# Substitutions in a minibinder against RimI

The target is the bacterial ribosomal protein S18 acetylase RimI.

Target sequence: MIRDMLIDDYPQIIKLWRSISGFRIRSIDDSEEGIRRFLARNPGISKVVFVEGKIAGSVLCGHDGRTGTLYHVCIADDFRRRGLGEAMIEAVLESLKKEHIHTVNLIAFTENTGGNIFWQTIGWKKRDDVNYYEKVIDSMNTIEIC

Starting binder sequence: GFNFTFESEEERERFERYTENALKALEKIEDDEEIERLREDDADSDFMYNARKVAAERLRERRGRRGGRR

All structures and outcomes here come from computational prediction rather than from experiment.

## 1. N21L+A25Q

In the binder's first helix, N21 hydrogen-bonds to the backbone of target T121, and A25 rests against target I117 and Q120. Introduce N21L+A25Q and what you get is a large decline in predicted binding. The mutant cannot be placed reliably on RimI. A lost hydrogen bond or crowding at position 25 could be responsible.

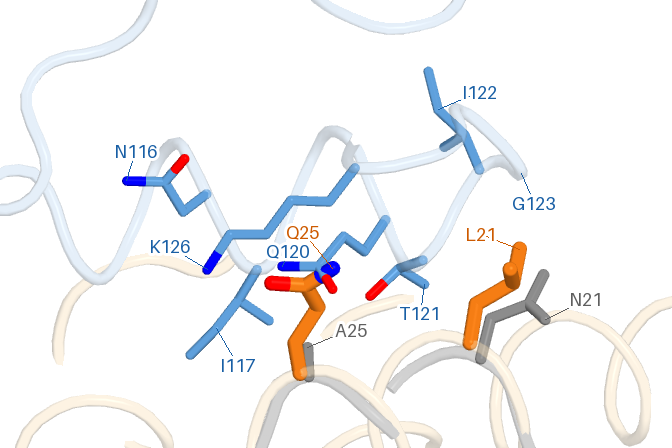
N21L+A25Q overlaid on the earlier pose, with old side chains gray, new ones orange, and target residues including I117, Q120 and T121 blue. These views use one predicted model apiece and draw its polar contacts as dashes; the discussion ignores those that don't recur across predictions.

## 2. D41E+A43P

Binder D41, in helix 2, and A43, in the following loop, only graze target R80 and R81. Carrying D41E+A43P, the binder is predicted to be weaker than the running best. P43 lies against target R81 and makes a backbone hydrogen bond with it, but binder E40 loses its own bond to that arginine. E41 brushes target G114, suggesting that this segment shifts unfavorably.

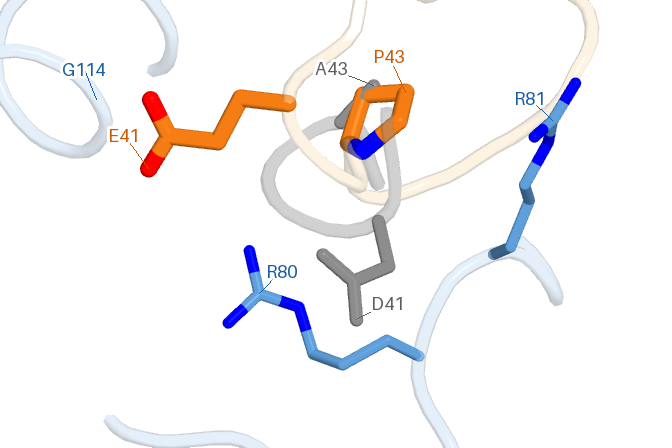
D41E+A43P beside target R80, R81 and G114.

## 3. D42Y+M48T

Binder D42 forms a salt bridge with target R80, while M48, in helix 3, contacts target F118 and I122. All told, the D42Y+M48T mutant is expected to bind far more weakly. No dependable complex emerges. Threonine may be too short for the hydrophobic patch, or tyrosine too bulky at position 42.

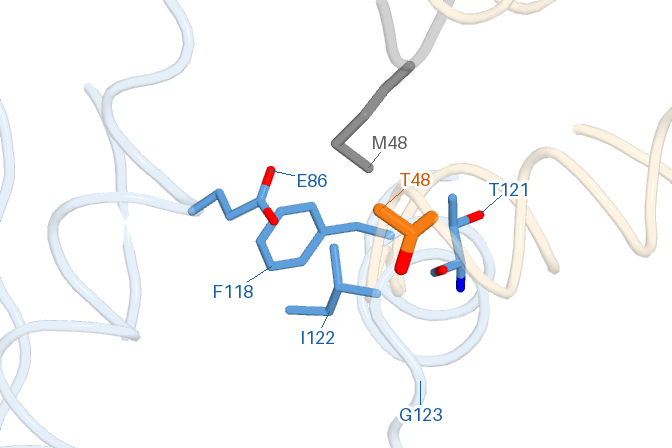
M48T superimposed on the earlier pose, near target F118, T121 and I122.

## 4. N21S+D46N

Binder N21 bonds to the backbone of target T121, and D46, in helix 3, pairs with target R81. N21S+D46N renders the binder much less potent in the prediction. S21 still touches target T121 but without the hydrogen bond, and N46 trades the salt bridge for a hydrogen bond. Either loss could account for the drop.

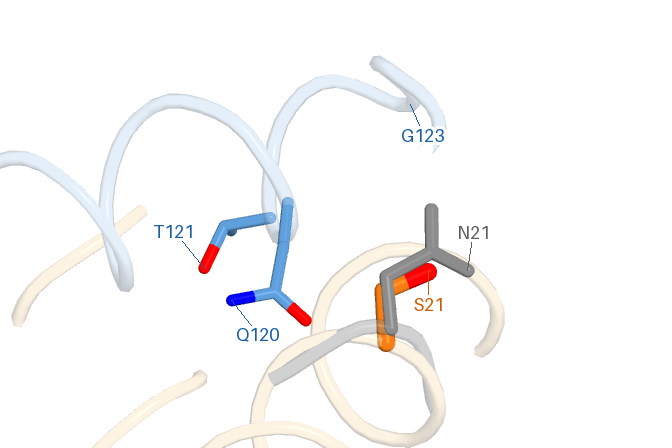
N21S with target Q120, T121 and G123.

## 5. K28P+S45D

Both binder positions lie in loops: K28 near the like-charged target K126, and S45 at the fringe of target R81, R82 and G83. By the model's reckoning, K28P+S45D is a far weaker binder than the running best. Its placement is uncertain, so contacts offer no explanation. The charge changes look sensible, but either substitution might distort its loop.

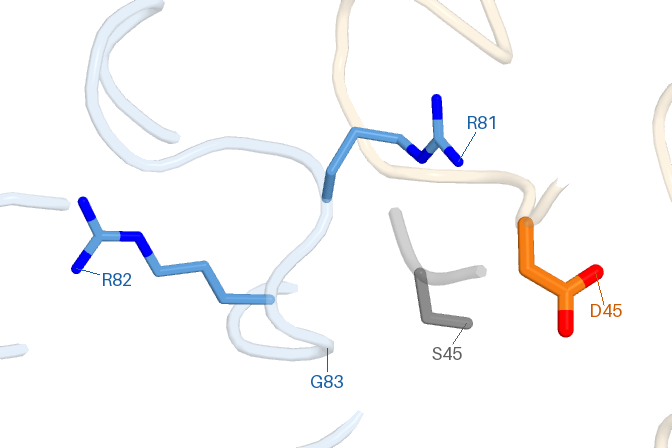
S45D laid over the earlier pose, beside target R81, R82 and G83.

## 6. R14K+D44Q

Binder R14 makes a salt bridge with target E86. Binder D44 pairs its backbone with target R81, R82 and G83, and also hydrogen-bonds to the backbone of target G85 and E86. Introduce R14K+D44Q and predicted binding falls steeply, with no trustworthy binding mode. Aspartate suits the exposed amides at the start of a target helix, and neutral, longer glutamine probably fits them poorly, though R14K may contribute.

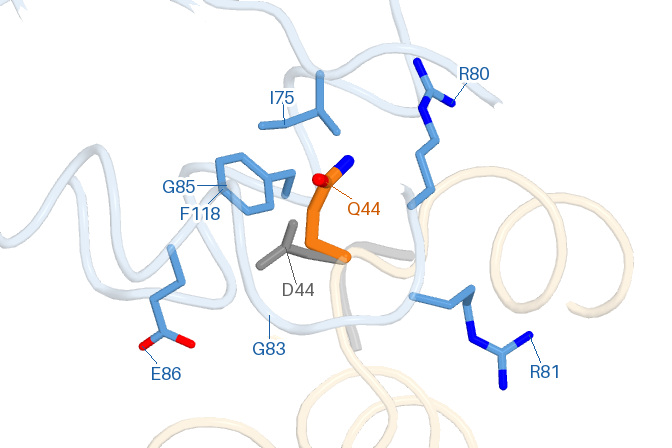
D44Q among target R81, G83, G85, E86 and F118.

## 7. D44A+M48Y

Binder D44 and M48 both lean on target F118. Carrying D44A+M48Y, the binder is expected to be much weaker than the running best. The model finds no convincing arrangement. Alanine has no side-chain acceptor for the target's amides, and tyrosine may not fit where flexible methionine does.

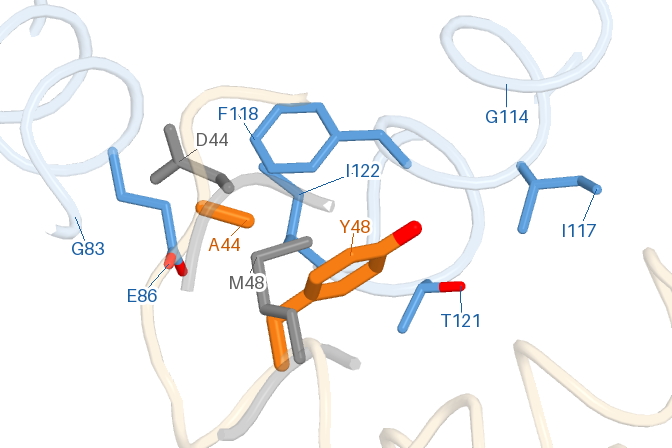
D44A+M48Y near target G83, E86, F118 and I122.

## 8. E34R+D46W

Binder E34, in helix 2, hydrogen-bonds to target T113, and D46 balances the charge of target R81. All told, E34R+D46W binds far more weakly in the model. R34 keeps the hydrogen bond, whereas W46 merely lies against the arginine. Binder E40 and Y49 also lose their hold on target R81, although binder R52 gains contact with target I117. Disruption around R81 seems the likelier cause.

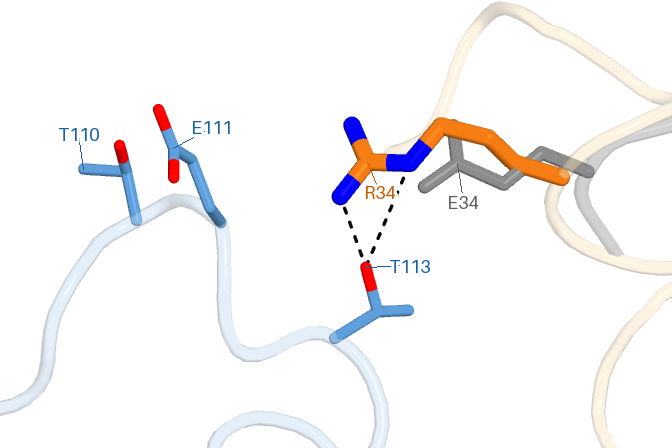
E34R beside target T110, E111 and T113.

## 9. A43P+R62A

Binder A43 skims target R80 and R81, while R62, in helix 3, makes no consistent contact. A43P+R62A leaves the binder less potent in the prediction. A62 stays out of the interface. As in mutant 2, P43 bonds to the backbone of target R81 while binder E40 lets go, which points toward the shared proline, though it is never tested alone.

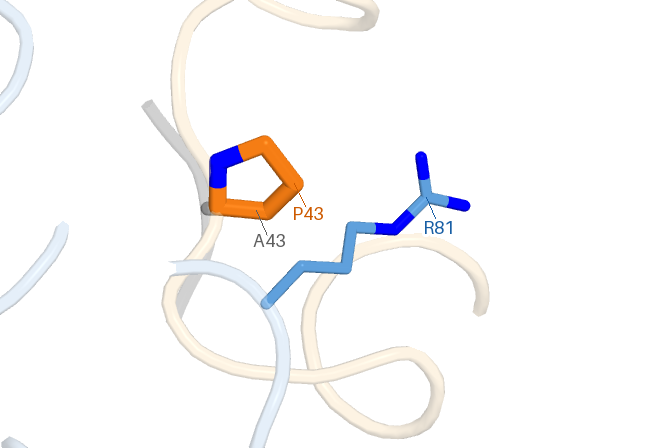
A43P next to target R81.

## 10. E40Y+R52L

Binder E40 hydrogen-bonds through its backbone to target R81, and R52, in helix 3, just reaches target I117. By the model's reckoning, E40Y+R52L is a stronger binder than the running best, and both substitutions are carried forward. Y40 keeps the backbone bond, and L52 lightly touches target I117 and T121. Binder A25 and L38 actually lose contact with target I117, as does M48 with target I122. Leucine may suit this nonpolar neighborhood better than arginine, but the contacts do not explain the gain.

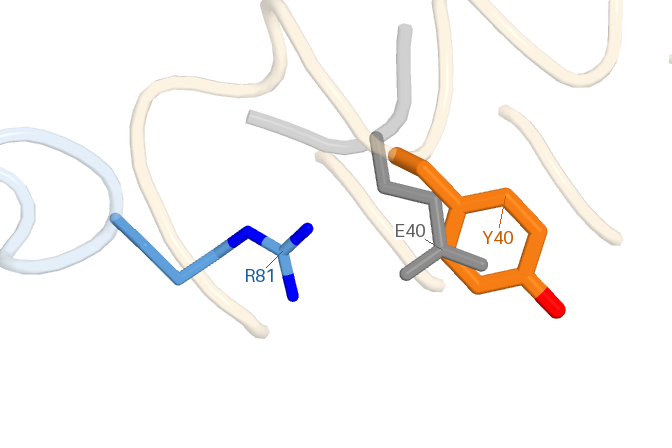
E40Y next to target R81.

## 11. Y40E+A43P

In the new running best, Y40 holds target R81 through a backbone bond, and A43 sits at that arginine's edge. Introduce Y40E+A43P and what you get is a sharp decline in computed binding. There is no reliable complex to inspect, but proline at 43 again accompanies a loss, perhaps because it restricts the loop leading into binder D44.

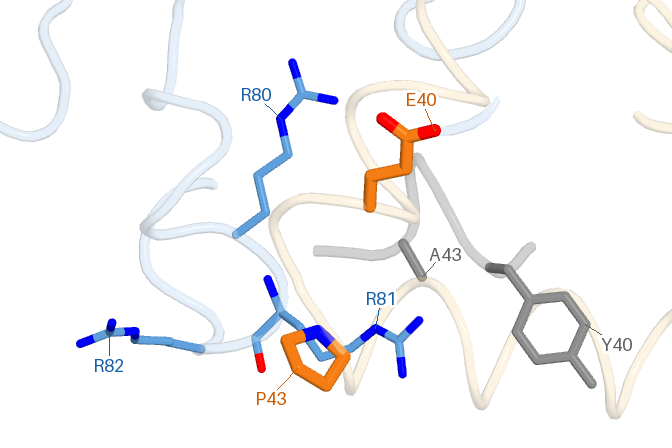
Y40E+A43P overlaid on the earlier pose, with target R80, R81 and R82.

## 12. Y18M+Y49I

Binder Y18, in helix 1, hydrogen-bonds to target E86 and nestles against target T121 and I122; binder Y49 flanks target R81. Carrying Y18M+Y49I, the binder is predicted to be weaker than the running best. I49 still contacts the arginine, but M18 retains only target T121. Other contacts reshuffle, with binder Y40 losing its backbone bond. The missing ring and hydroxyl at 18 are a plausible cause.

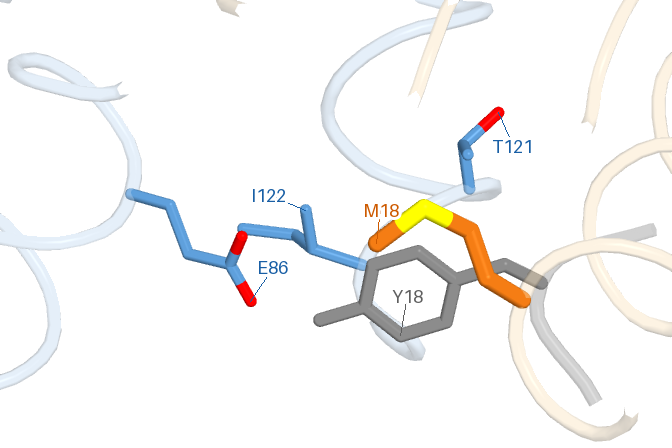
Y18M with target E86, T121 and I122.

## 13. M48L+L52D

Binder M48 now sits against target F118 and T121, with L52 loosely adjoining target I117 and T121. All told, M48L+L52D is modelled to bind far more weakly. Its orientation on the target is unresolved. A carboxylate beside this largely hydrophobic surface may be costly, and branched leucine may not reproduce methionine's fit.

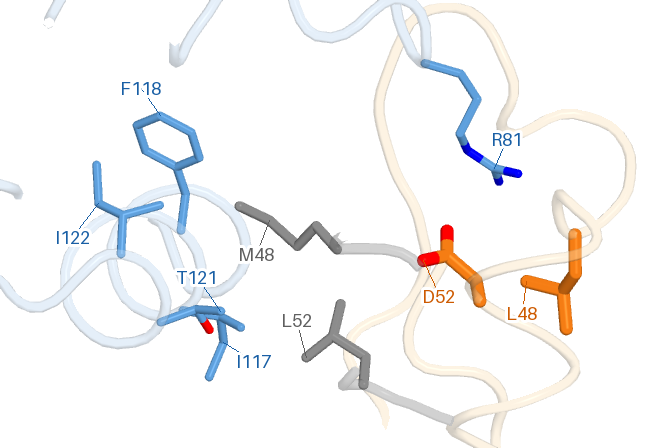
M48L+L52D placed on the earlier pose, facing target I117, F118 and T121.

## 14. L38Y+D44N

Binder L38, in helix 2, touches target T113, while D44 bonds to the backbone of target G85 and E86. L38Y+D44N renders the binder much less potent by prediction. Y38 reaches target I117 as well as T113. N44 preserves most of aspartate's contacts but loses the bond to target E86, and binder Y40 releases target R81. Since asparagine is so similar in shape, the charge at 44 may matter, although L38Y confounds the comparison.

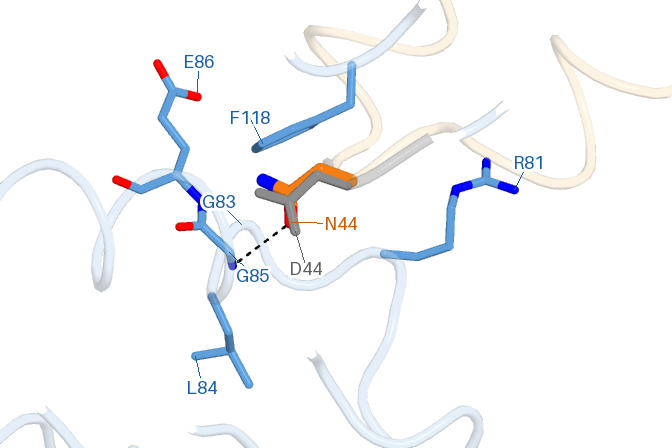
D44N against target G83, L84, G85 and E86.

## 15. A43I+D44Y

Binder A43 has only glancing contact with target R81, whereas D44 engages the backbone between target R81 and E86. By the model's reckoning, A43I+D44Y is far weaker than the running best. I43 meets target R80 and G114, and Y44 moves to target G114, I117 and F118. Binder D46 also loses its salt bridge. Tyrosine appears too large for the aspartate's site, displacing the loop.

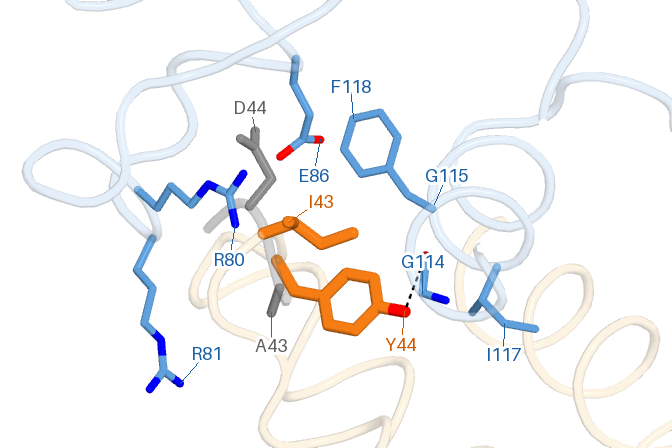
A43I+D44Y among target R80, R81, G114, I117 and F118.

## 16. S45Y+Y49H

Binder S45 brushes target R81 and G83, and Y49 lies along that same arginine. Introduce S45Y+Y49H and predicted binding drops a long way. The mutant has no well-defined docking. The loop may lack room for tyrosine, or histidine may be a poorer partner for arginine.

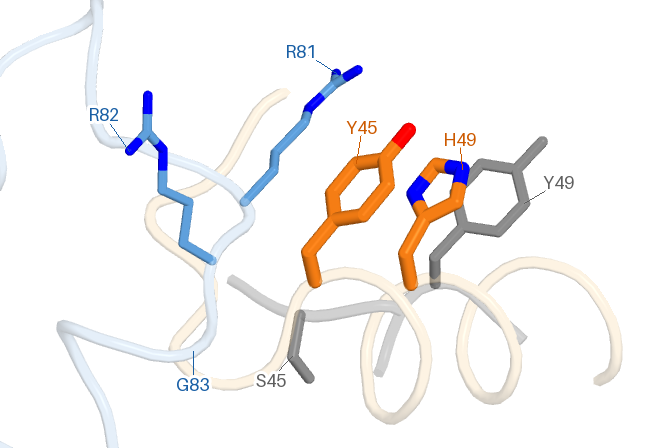
S45Y+Y49H superimposed on the earlier pose, near target R81, R82 and G83.

## 17. Y40E+D42A

Binder Y40 makes its backbone bond to target R81, while D42 pairs with target R80 and touches target G114. Carrying Y40E+D42A, the binder is predicted to be stronger than the running best, and both substitutions are kept. E40 now forms a salt bridge with target R81. A42 gives up the bridge to target R80 and settles against target G114, I117 and F118. Binder A25 and L38 regain target I117, and binder D44 adds a bond to the backbone of target L84. A small nonpolar residue may let helix 2 seat more snugly, though the new ion pair could share the credit.

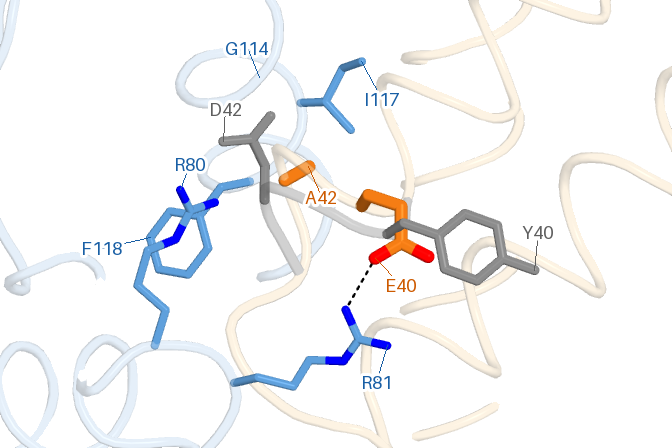
Y40E+D42A with target R80, R81, G114, I117 and F118.

## What the predictions favor

The best design overall is mutant 17, with a confidently modelled interface and better predicted binding than the start. Because position 40 returns to glutamate, its net change is D42A+R52L.

Final sequence: GFNFTFESEEERERFERYTENALKALEKIEDDEEIERLREDAADSDFMYNALKVAAERLRERRGRRGGRR

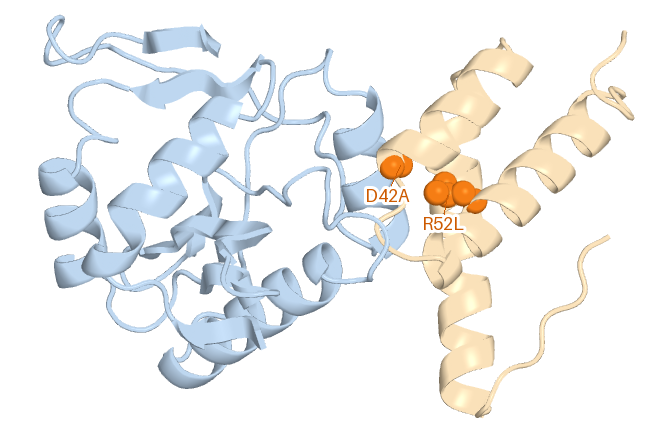
The final complex, with the target pale blue, the binder pale orange, and the D42A and R52L side chains as orange spheres.

The predictions favor an aspartate at binder position 44, capping the target helix at L84, G85 and E86. Every mutant that replaces it fares far worse, though always alongside a second substitution. Target R81 is best served by acidic binder residues at 40 and 46, with Y49 alongside.

The target surface formed by G114, I117, F118 and T121 favors well-fitted nonpolar side chains: binder A25, L26, L38, A42 and M48, with L52 at the rim. Binder helix 1 adds polar anchors, R14 and Y18 for target E86 and N21 for the backbone of target T121.

The paired substitutions argue against proline at binder position 43, bulky aromatics at 42 and 44 through 46, neutralizing D44 or D46, and an acid at 52.